# Fitting a small helical binder to the copper chaperone PCu(A)C

Exposed methionines, a proline-rich loop and charges of both signs lie close together on one face of PCu(A)C, a copper chaperone from Balneatrix alpica. The chemical problem for a binder is to cover the greasy patches without leaving their polar neighbours cut off from both water and hydrogen-bond partners.

The target sequence was: MLKPLFNAALLCSAFLSASALAEVHITDAALRAIPPGAPNTAAFMTLHNDGDQAQVLVEVKVSQLAVKSVELHESSIQDGTMQMRQLQALEIPAKGEVTLQPGGLHVMLIGLQEALSQPQYEFTLVWASGDQQSVLVPVKEINKAEHSHSH

The starting design was a 90-residue minibinder: MPVLSPAQKREVRREFRELLRRNGFDPDADPEEFERQLDNILLAIDWDLRRRGIRDPAEREAAFAELKIEFMLEGALPAYMARARARRRR

Folding the sequences together gives this model.
Amino acid sequence: MLKPLFNAALLCSAFLSASALAEVHITDAALRAIPPGAPNTAAFMTLHNDGDQAQVLVEVKVSQLAVKSVELHESSIQDGTMQMRQLQALEIPAKGEVTLQPGGLHVMLIGLQEALSQPQYEFTLVWASGDQQSVLVPVKEINKAEHSHSH
Amino acid sequence: MPVLSPAQKREVRREFRELLRRNGFDPDADPEEFERQLDNILLAIDWDLRRRGIRDPAEREAAFAELKIEFMLEGALPAYMARARARRRR
Repeated sequence: MLKPLFNAALLCSAFLSASALAEVHITDAALRAIPPGAPNTAAFMTLHNDGDQAQVLVEVKVSQLAVKSVELHESSIQDGTMQMRQLQALEIPAKGEVTLQPGGLHVMLIGLQEALSQPQYEFTLVWASGDQQSVLVPVKEINKAEHSHSH
Repeated sequence: MPVLSPAQKREVRREFRELLRRNGFDPDADPEEFERQLDNILLAIDWDLRRRGIRDPAEREAAFAELKIEFMLEGALPAYMARARARRRR
């Protein structure tokens, strides 16, 4: 009986710890669905920094997947001119937000060695502070049809 | 059943070559990697179009154009660049 009550208290402490970590919270997370055997995909999300200090994302891990690398990338498209570069870090301004979206900032998963068979995957965000934050990222179809079909 | 016409496949090949050049890569420097990533683009587009089931030809063409950009920028190009970085470290 004491162990279940102690575990419940730990869960409450975990919620309070999650509240302390709420300075950066994630919305609209998605991992692009791809065919079995496809080796590359991207993830998107919006990162919201409610705190008074900028936060710097330096690494993303997806330990549930056998993948050769997970990288932060920025692409741009202007009148048919497409450019892409790898980022070593991504700053989320104090009281600001950064949106990772198709055609812009994104998390690249390169060299997948298995199919995306789960409905969601745990991403670990590693901050320059050394803090780590987990987020569940669902596998979704990511296309303009979800936004443009409202007609 | 292939969804993409030979003309569409040629278009994707041409655009991926140009994309690589615009990003500072010579597609002829690693032709095996170029063809591998081109095949990945074509596979992903074919799979996505089959799944959508779009019957209207104009709507299918618009989806094809969107998917080219997405699978080139958020798939093949990053993978090609990662391969190029690995070659330089040797």

All structures and binding outcomes here were computed, with no measured affinities behind them.

In the starting model, the binder's first helix lay against the target strand carrying Met82 and Met84, and its second followed the target loop around Pro35. The third reached target Arg32 and His106, while the fourth covered target Met84, Met108 and Ile110. In each round, a script mutated the parent sequence, meaning the best design so far, and the result was compared with that parent.

Round 1. Arg22 to Glu, in the binder's first helix, had a positive predicted effect. The arginine had only grazed target Gly80 and Thr81, whereas the glutamate settled against Thr81 and made a backbone hydrogen bond with target Gln83. The shorter side chain may have fitted more easily beside this strand. The mutation was carried forward.

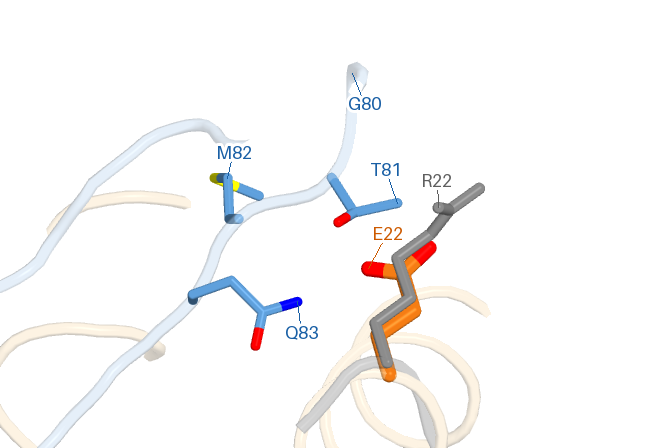
Binder Arg22 to Glu, with the old side chain in gray, the new one in orange, and target Gly80, Thr81, Met82 and Gln83 in blue. These views use one predicted model apiece and draw its polar contacts as dashes; the discussion ignores those that don't recur across predictions.

Round 2. Asn40 to Ala and Ala44 to His, both in the second helix, gave a better predicted binder. Binder position 40 stayed against target Pro39. At position 44, alanine had hardly reached target Pro35, but histidine lay against both Ile34 and Pro35. Binder Leu43 also picked up target Ala38, while binder Glu74 lost touch with target Phe44. The histidine ring plausibly covered more of the nonpolar loop, though neither mutation was tested alone. Both entered the parent sequence.

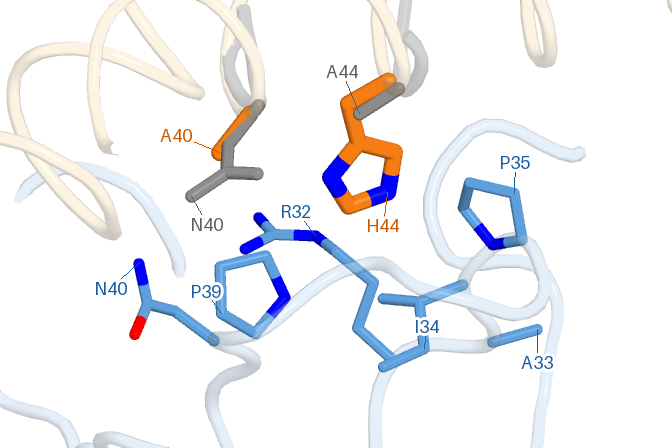
Binder Asn40 to Ala and Ala44 to His, beside target residues including Ile34, Pro35 and Pro39.

Round 3. With Glu74 to Leu in the third helix and Leu77 to Tyr in the fourth, the design was predicted to bind far worse. Glu74 had formed a salt bridge with target Arg32, hydrogen-bonded to the backbone of Gly103, and rested against Pro102 and His106. Leucine traded all this for contact with target Met108. Position 77 still touched target Met84, but binder Asn23 lost its hydrogen bond to that residue's backbone, and binder Ala82 left target Ile110. The missing polar contacts were a likely cause, although the bulkier tyrosine may have contributed. The pair was dropped.

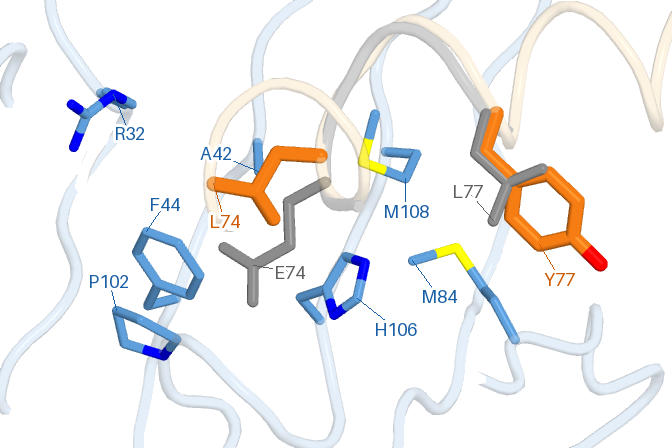
Binder Glu74 to Leu and Leu77 to Tyr, with target residues including Arg32, Met84, Pro102, His106 and Met108.

Round 4. Leu43 to Tyr in the second helix and Ile69 to Glu in the third left predicted binding about the same. Tyr43 kept target Pro35 and exchanged contact with Ala38 for a hydrogen bond to the backbone of Pro36. Glu69 stayed against target Met82 and added a salt bridge to Lys144. New polar pairs may only have repaid the cost of shedding water, and neither mutation was kept.

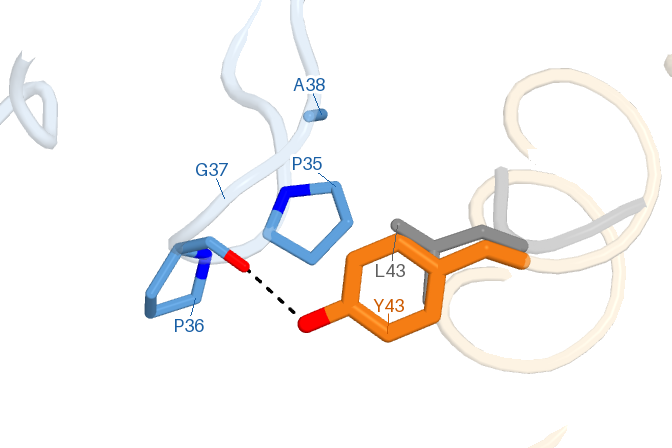
Binder Leu43 to Tyr beside target Pro35, Pro36, Gly37 and Ala38.

Round 5. Gly75 to Met, in the loop between the third and fourth helices, made the design less likely to bind, by the model. Glycine had scarcely met target Asn40 and Met108, while methionine pressed against Arg32, Thr41 and Met108. Despite some gains elsewhere, binder Glu74 lost its salt bridge to target Arg32, and binder Glu22 came away from target Thr81. The added bulk probably disturbed the pairing around the arginine, so glycine stayed.

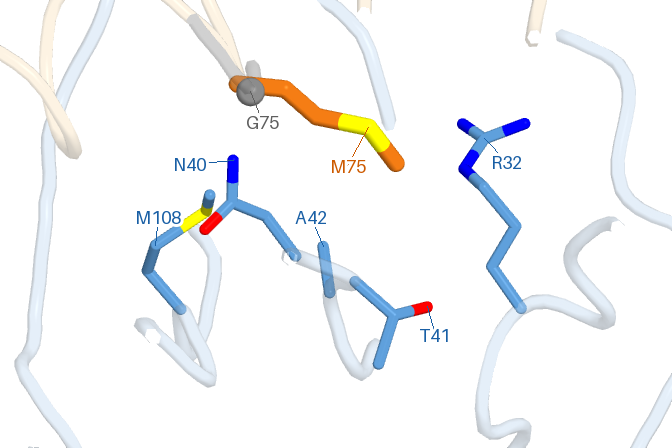
Binder Gly75 to Met among target Arg32, Asn40, Thr41, Ala42 and Met108.

Round 6. Pairing Leu43 to Tyr with Arg88 to Ala, in the fourth helix, had a neutral predicted effect. The tyrosine again touched target Pro35 and hydrogen-bonded to the backbone of Pro36. Position 88 had no lasting contact with the target in either form, which may be why removing its charge passed unnoticed. The parent sequence was retained.

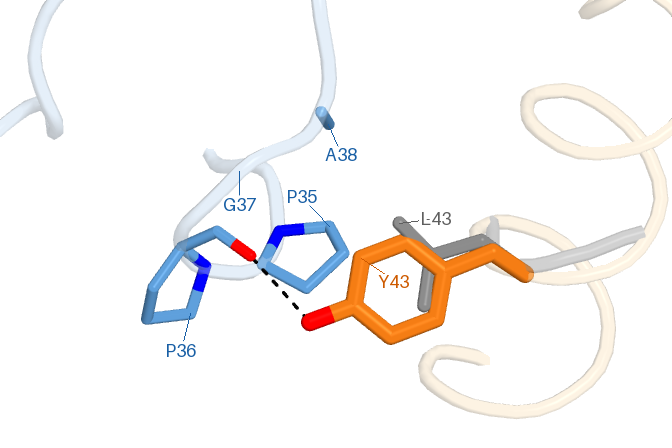
Binder Leu43 to Tyr at the target loop from Pro35 to Ala38.

Round 7. Leu43 to Tyr together with Phe71 to Tyr, in the third helix, was predicted to bind about as well as the parent sequence. Here Tyr43 lay against target Pro35, Pro36 and Ala38 and also bonded to the Pro36 backbone. Either ring at position 71 leaned on target Arg32, so the extra hydroxyl apparently added little. Neither mutation was adopted.

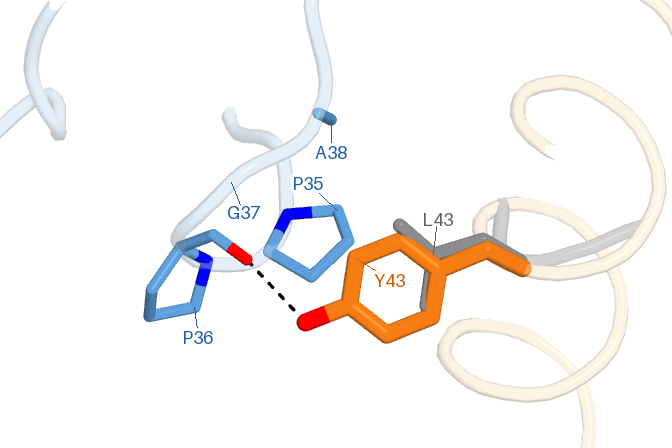
Binder Leu43 to Tyr, shown with target Pro35, Pro36, Gly37 and Ala38.

Round 8. Ala82 to Arg, in the fourth helix, made no clear difference to predicted binding. Arginine preserved the alanine's contact with target Ile110, reached Lys68 and Ser69, and hydrogen-bonded to the Lys68 backbone. Binder Gly75 gained a backbone hydrogen bond with target Asn40, but binder Arg85 lost its salt bridge to target Glu71. Gains and losses may have cancelled, and alanine remained.

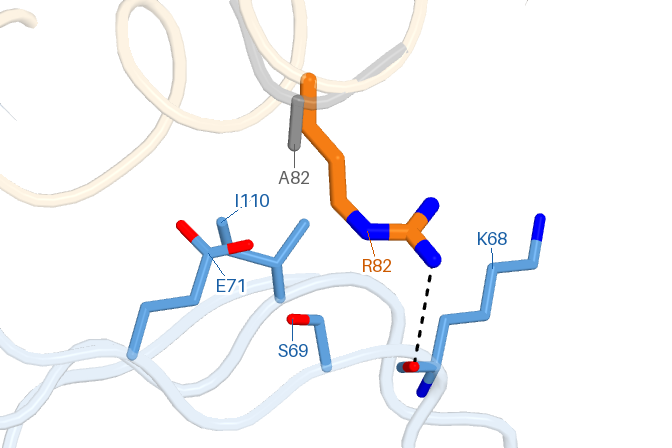
Binder Ala82 to Arg near target Lys68, Ser69, Glu71 and Ile110.

Round 9. After Glu22 to Gln in the first helix, the design was about as likely to bind, by the model. Both side chains rested against target Thr81. Since glutamine is similar in shape but uncharged, the gain in round 1 probably came from a better fit or from removing arginine, more than from adding a negative charge. The parent sequence kept glutamate.

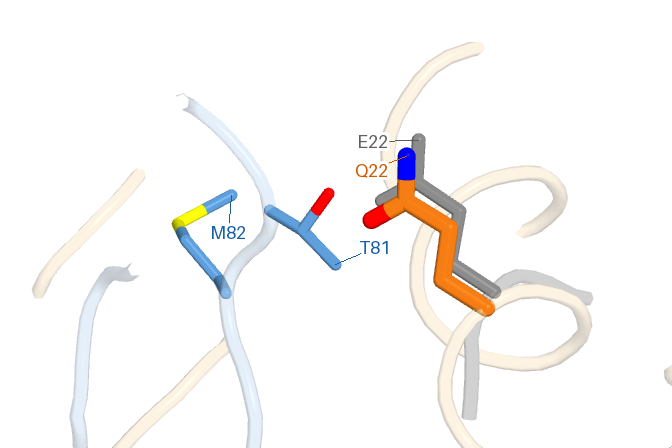
Binder Glu22 to Gln beside target Thr81 and Met82.

Round 10. Glu74 to Tyr, in the third helix, produced a poorer predicted binder. Tyrosine retained the contacts with target Pro102, His106 and the Gly103 backbone, and added a hydrogen bond to Ser75 and a backbone hydrogen bond with Arg32. Being neutral, it could not replace the salt bridge to Arg32. This single mutation supported the inference from round 3 that the charge mattered here, and it was discarded.

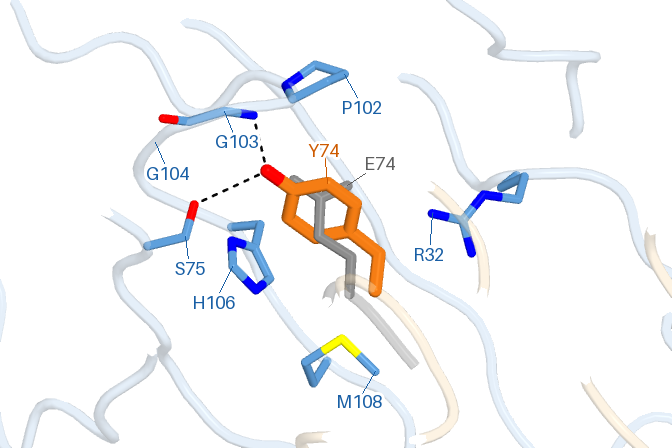
Binder Glu74 to Tyr, with target residues including Arg32, Ser75, Pro102, Gly103 and His106.

Round 11. For Glu59 to Tyr and Leu73 to Phe, both in the third helix, the predicted effect was negative. Position 59, previously without a steady partner, reached target His149. Phe73 kept the leucine's contacts with target Ser75 and Met82 and extended to Gln83 and Met84. These added contacts did not explain the decline, and neither mutation could be blamed alone. Both were set aside.

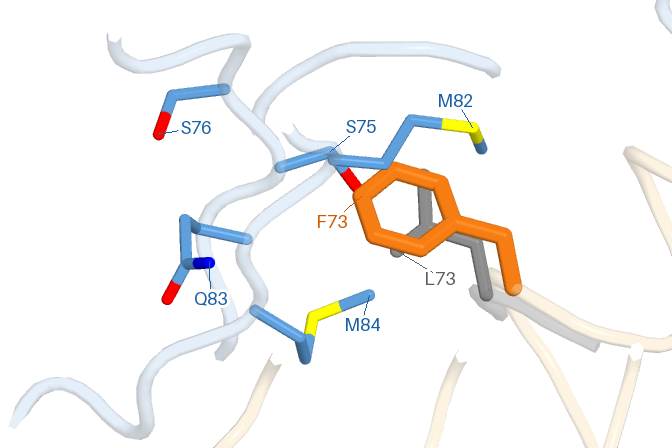
Binder Leu73 to Phe near target Ser75, Ser76, Met82, Gln83 and Met84.

Round 12. Leu43 to Glu, in the second helix, left predicted binding essentially unchanged. Leucine had lain against target Pro35 and Ala38, whereas glutamate only brushed Pro35 and Pro36. Binder His44 gained a hydrogen bond to the backbone of target Ala33. That bond may have compensated, or the leucine's contacts may have been worth little. The mutation was not carried forward.

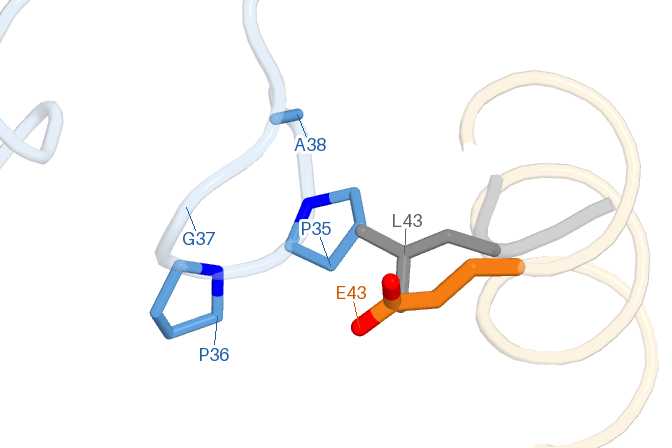
Binder Leu43 to Glu beside target Pro35, Pro36, Gly37 and Ala38.

Round 13. With Ala76 to Tyr at the start of the fourth helix, the design was predicted to bind worse. Alanine had only skimmed target Asn40, while tyrosine sat against Pro39 and Asn40, and binder Leu43 lost target Pro35 and Ala38. Because round 12 had tolerated losing those contacts, the ring may have upset the wider fit against the loop. Alanine was kept.

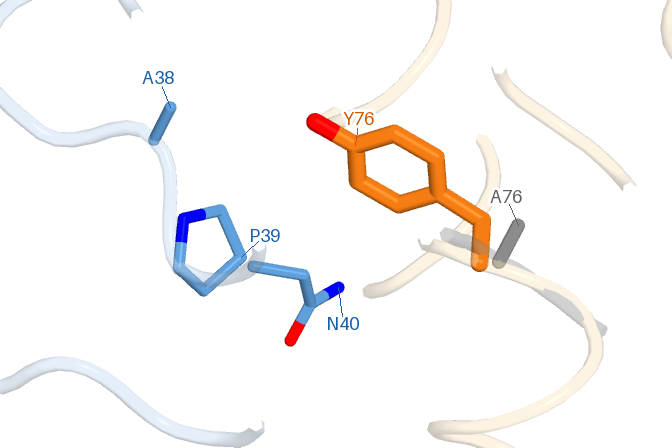
Binder Ala76 to Tyr next to target Ala38, Pro39 and Asn40.

Round 14. Met81 to Trp, in the fourth helix, had a strongly negative predicted effect. Both side chains touched target Met84, but with tryptophan present, binder Asn23 lost its hydrogen bonds to the backbone of target Met82 and Met84. New contacts elsewhere with target Asn40 and Ile110 did not rescue the design. The large, rigid ring may have pushed the first helix off the strand, where flexible methionine had left room. The mutation was rejected.

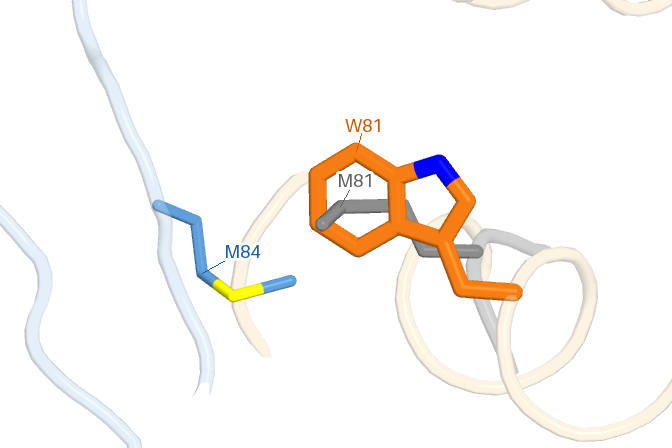
Binder Met81 to Trp beside target Met84.

Round 15. Leu43 to Ala, in the second helix, gave a comparable predicted binder. Alanine lost target Ala38 and made only glancing contact with Pro35. Binder Glu74 regained target Phe44, as it had with every replacement of Leu43. With aromatic, acidic and small residues all tolerated, this position seemed to contribute little. The parent sequence stood.

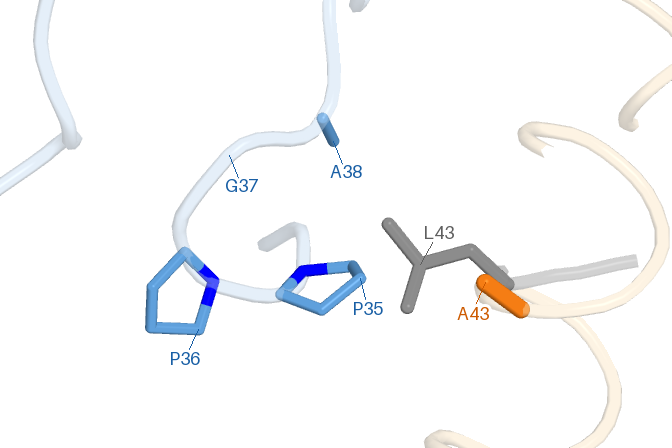
Binder Leu43 to Ala at the target loop from Pro35 to Ala38.

Round 16. Arg51 to Lys in the second helix and Glu59 to Asp in the third were together neutral for predicted binding. Lysine reproduced the arginine's close contact and salt bridge with target Glu141, and neither acid at position 59 had a steady target partner. Preserving the charges appeared sufficient, but the pair was not adopted.

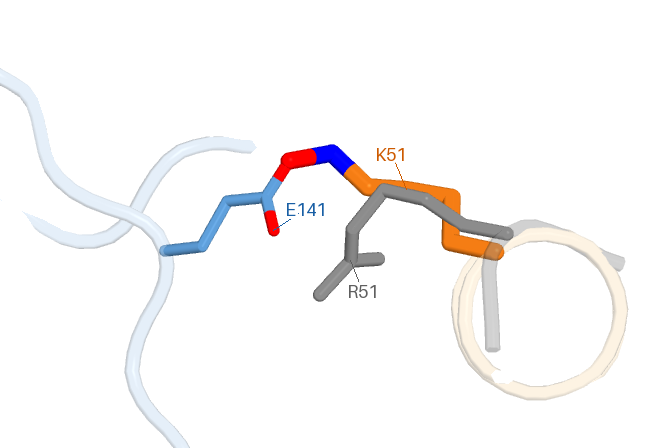
Binder Arg51 to Lys beside target Glu141.

Round 17. Ala76 to Gln, in the fourth helix, made binding less likely, by the model. Like alanine, glutamine hardly touched target Asn40, while further along the helix binder Ala82 lost target Ile110. The local contacts offered little explanation, but the declines with both glutamine and tyrosine suggested that a small residue helped this helix sit against the target. Alanine stayed.

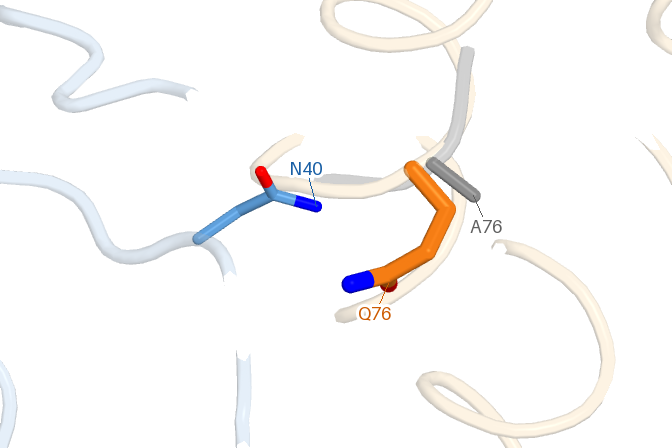
Binder Ala76 to Gln next to target Asn40.

The best design overall was the parent sequence established in round 2, carrying Arg22 to Glu, Asn40 to Ala and Ala44 to His. It was predicted to bind better than the starting design, and its interface was modelled with confidence.

Its sequence was: MPVLSPAQKREVRREFRELLRENGFDPDADPEEFERQLDAILLHIDWDLRRRGIRDPAEREAAFAELKIEFMLEGALPAYMARARARRRR

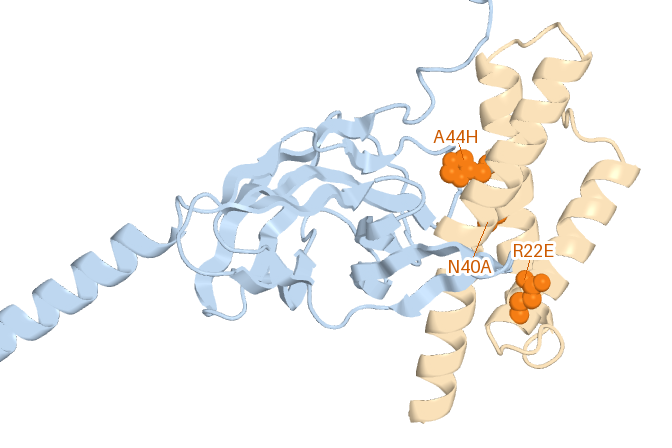
The final complex, with the target in pale blue, the binder in pale orange, and the side chains that differ from the start as orange spheres.

Against this target, the predictions favored a few well-placed polar contacts among moderately sized nonpolar side chains. The clearest preference was for glutamate at binder position 74, paired with target Arg32. Binder Asn23 also appeared important: although it was never mutated, both of the largest declines broke its hydrogen bond to the target Met84 backbone. Nearby, binder Leu19, Ile69, Leu73, Leu77, Pro78 and Met81 covered the target's exposed methionines.

The predictions also favored glutamate or glutamine at binder position 22, and His44 together with Ala40 along the proline-rich loop, beside binder Trp47. Either arginine or lysine at position 51 paired with target Glu141. Binder Glu70 and Arg85 formed salt bridges with target Arg32 and Glu71, respectively, though neither was tested directly, and position 43 accepted varied chemistry. The changes to avoid, by the model, were removing the charge at position 74 and adding bulk at 75, 76 or 81, and possibly at 73 or 77, which changed only alongside other mutations. Extra contact often brought no predicted gain, especially when existing hydrogen bonds or salt bridges were lost in exchange.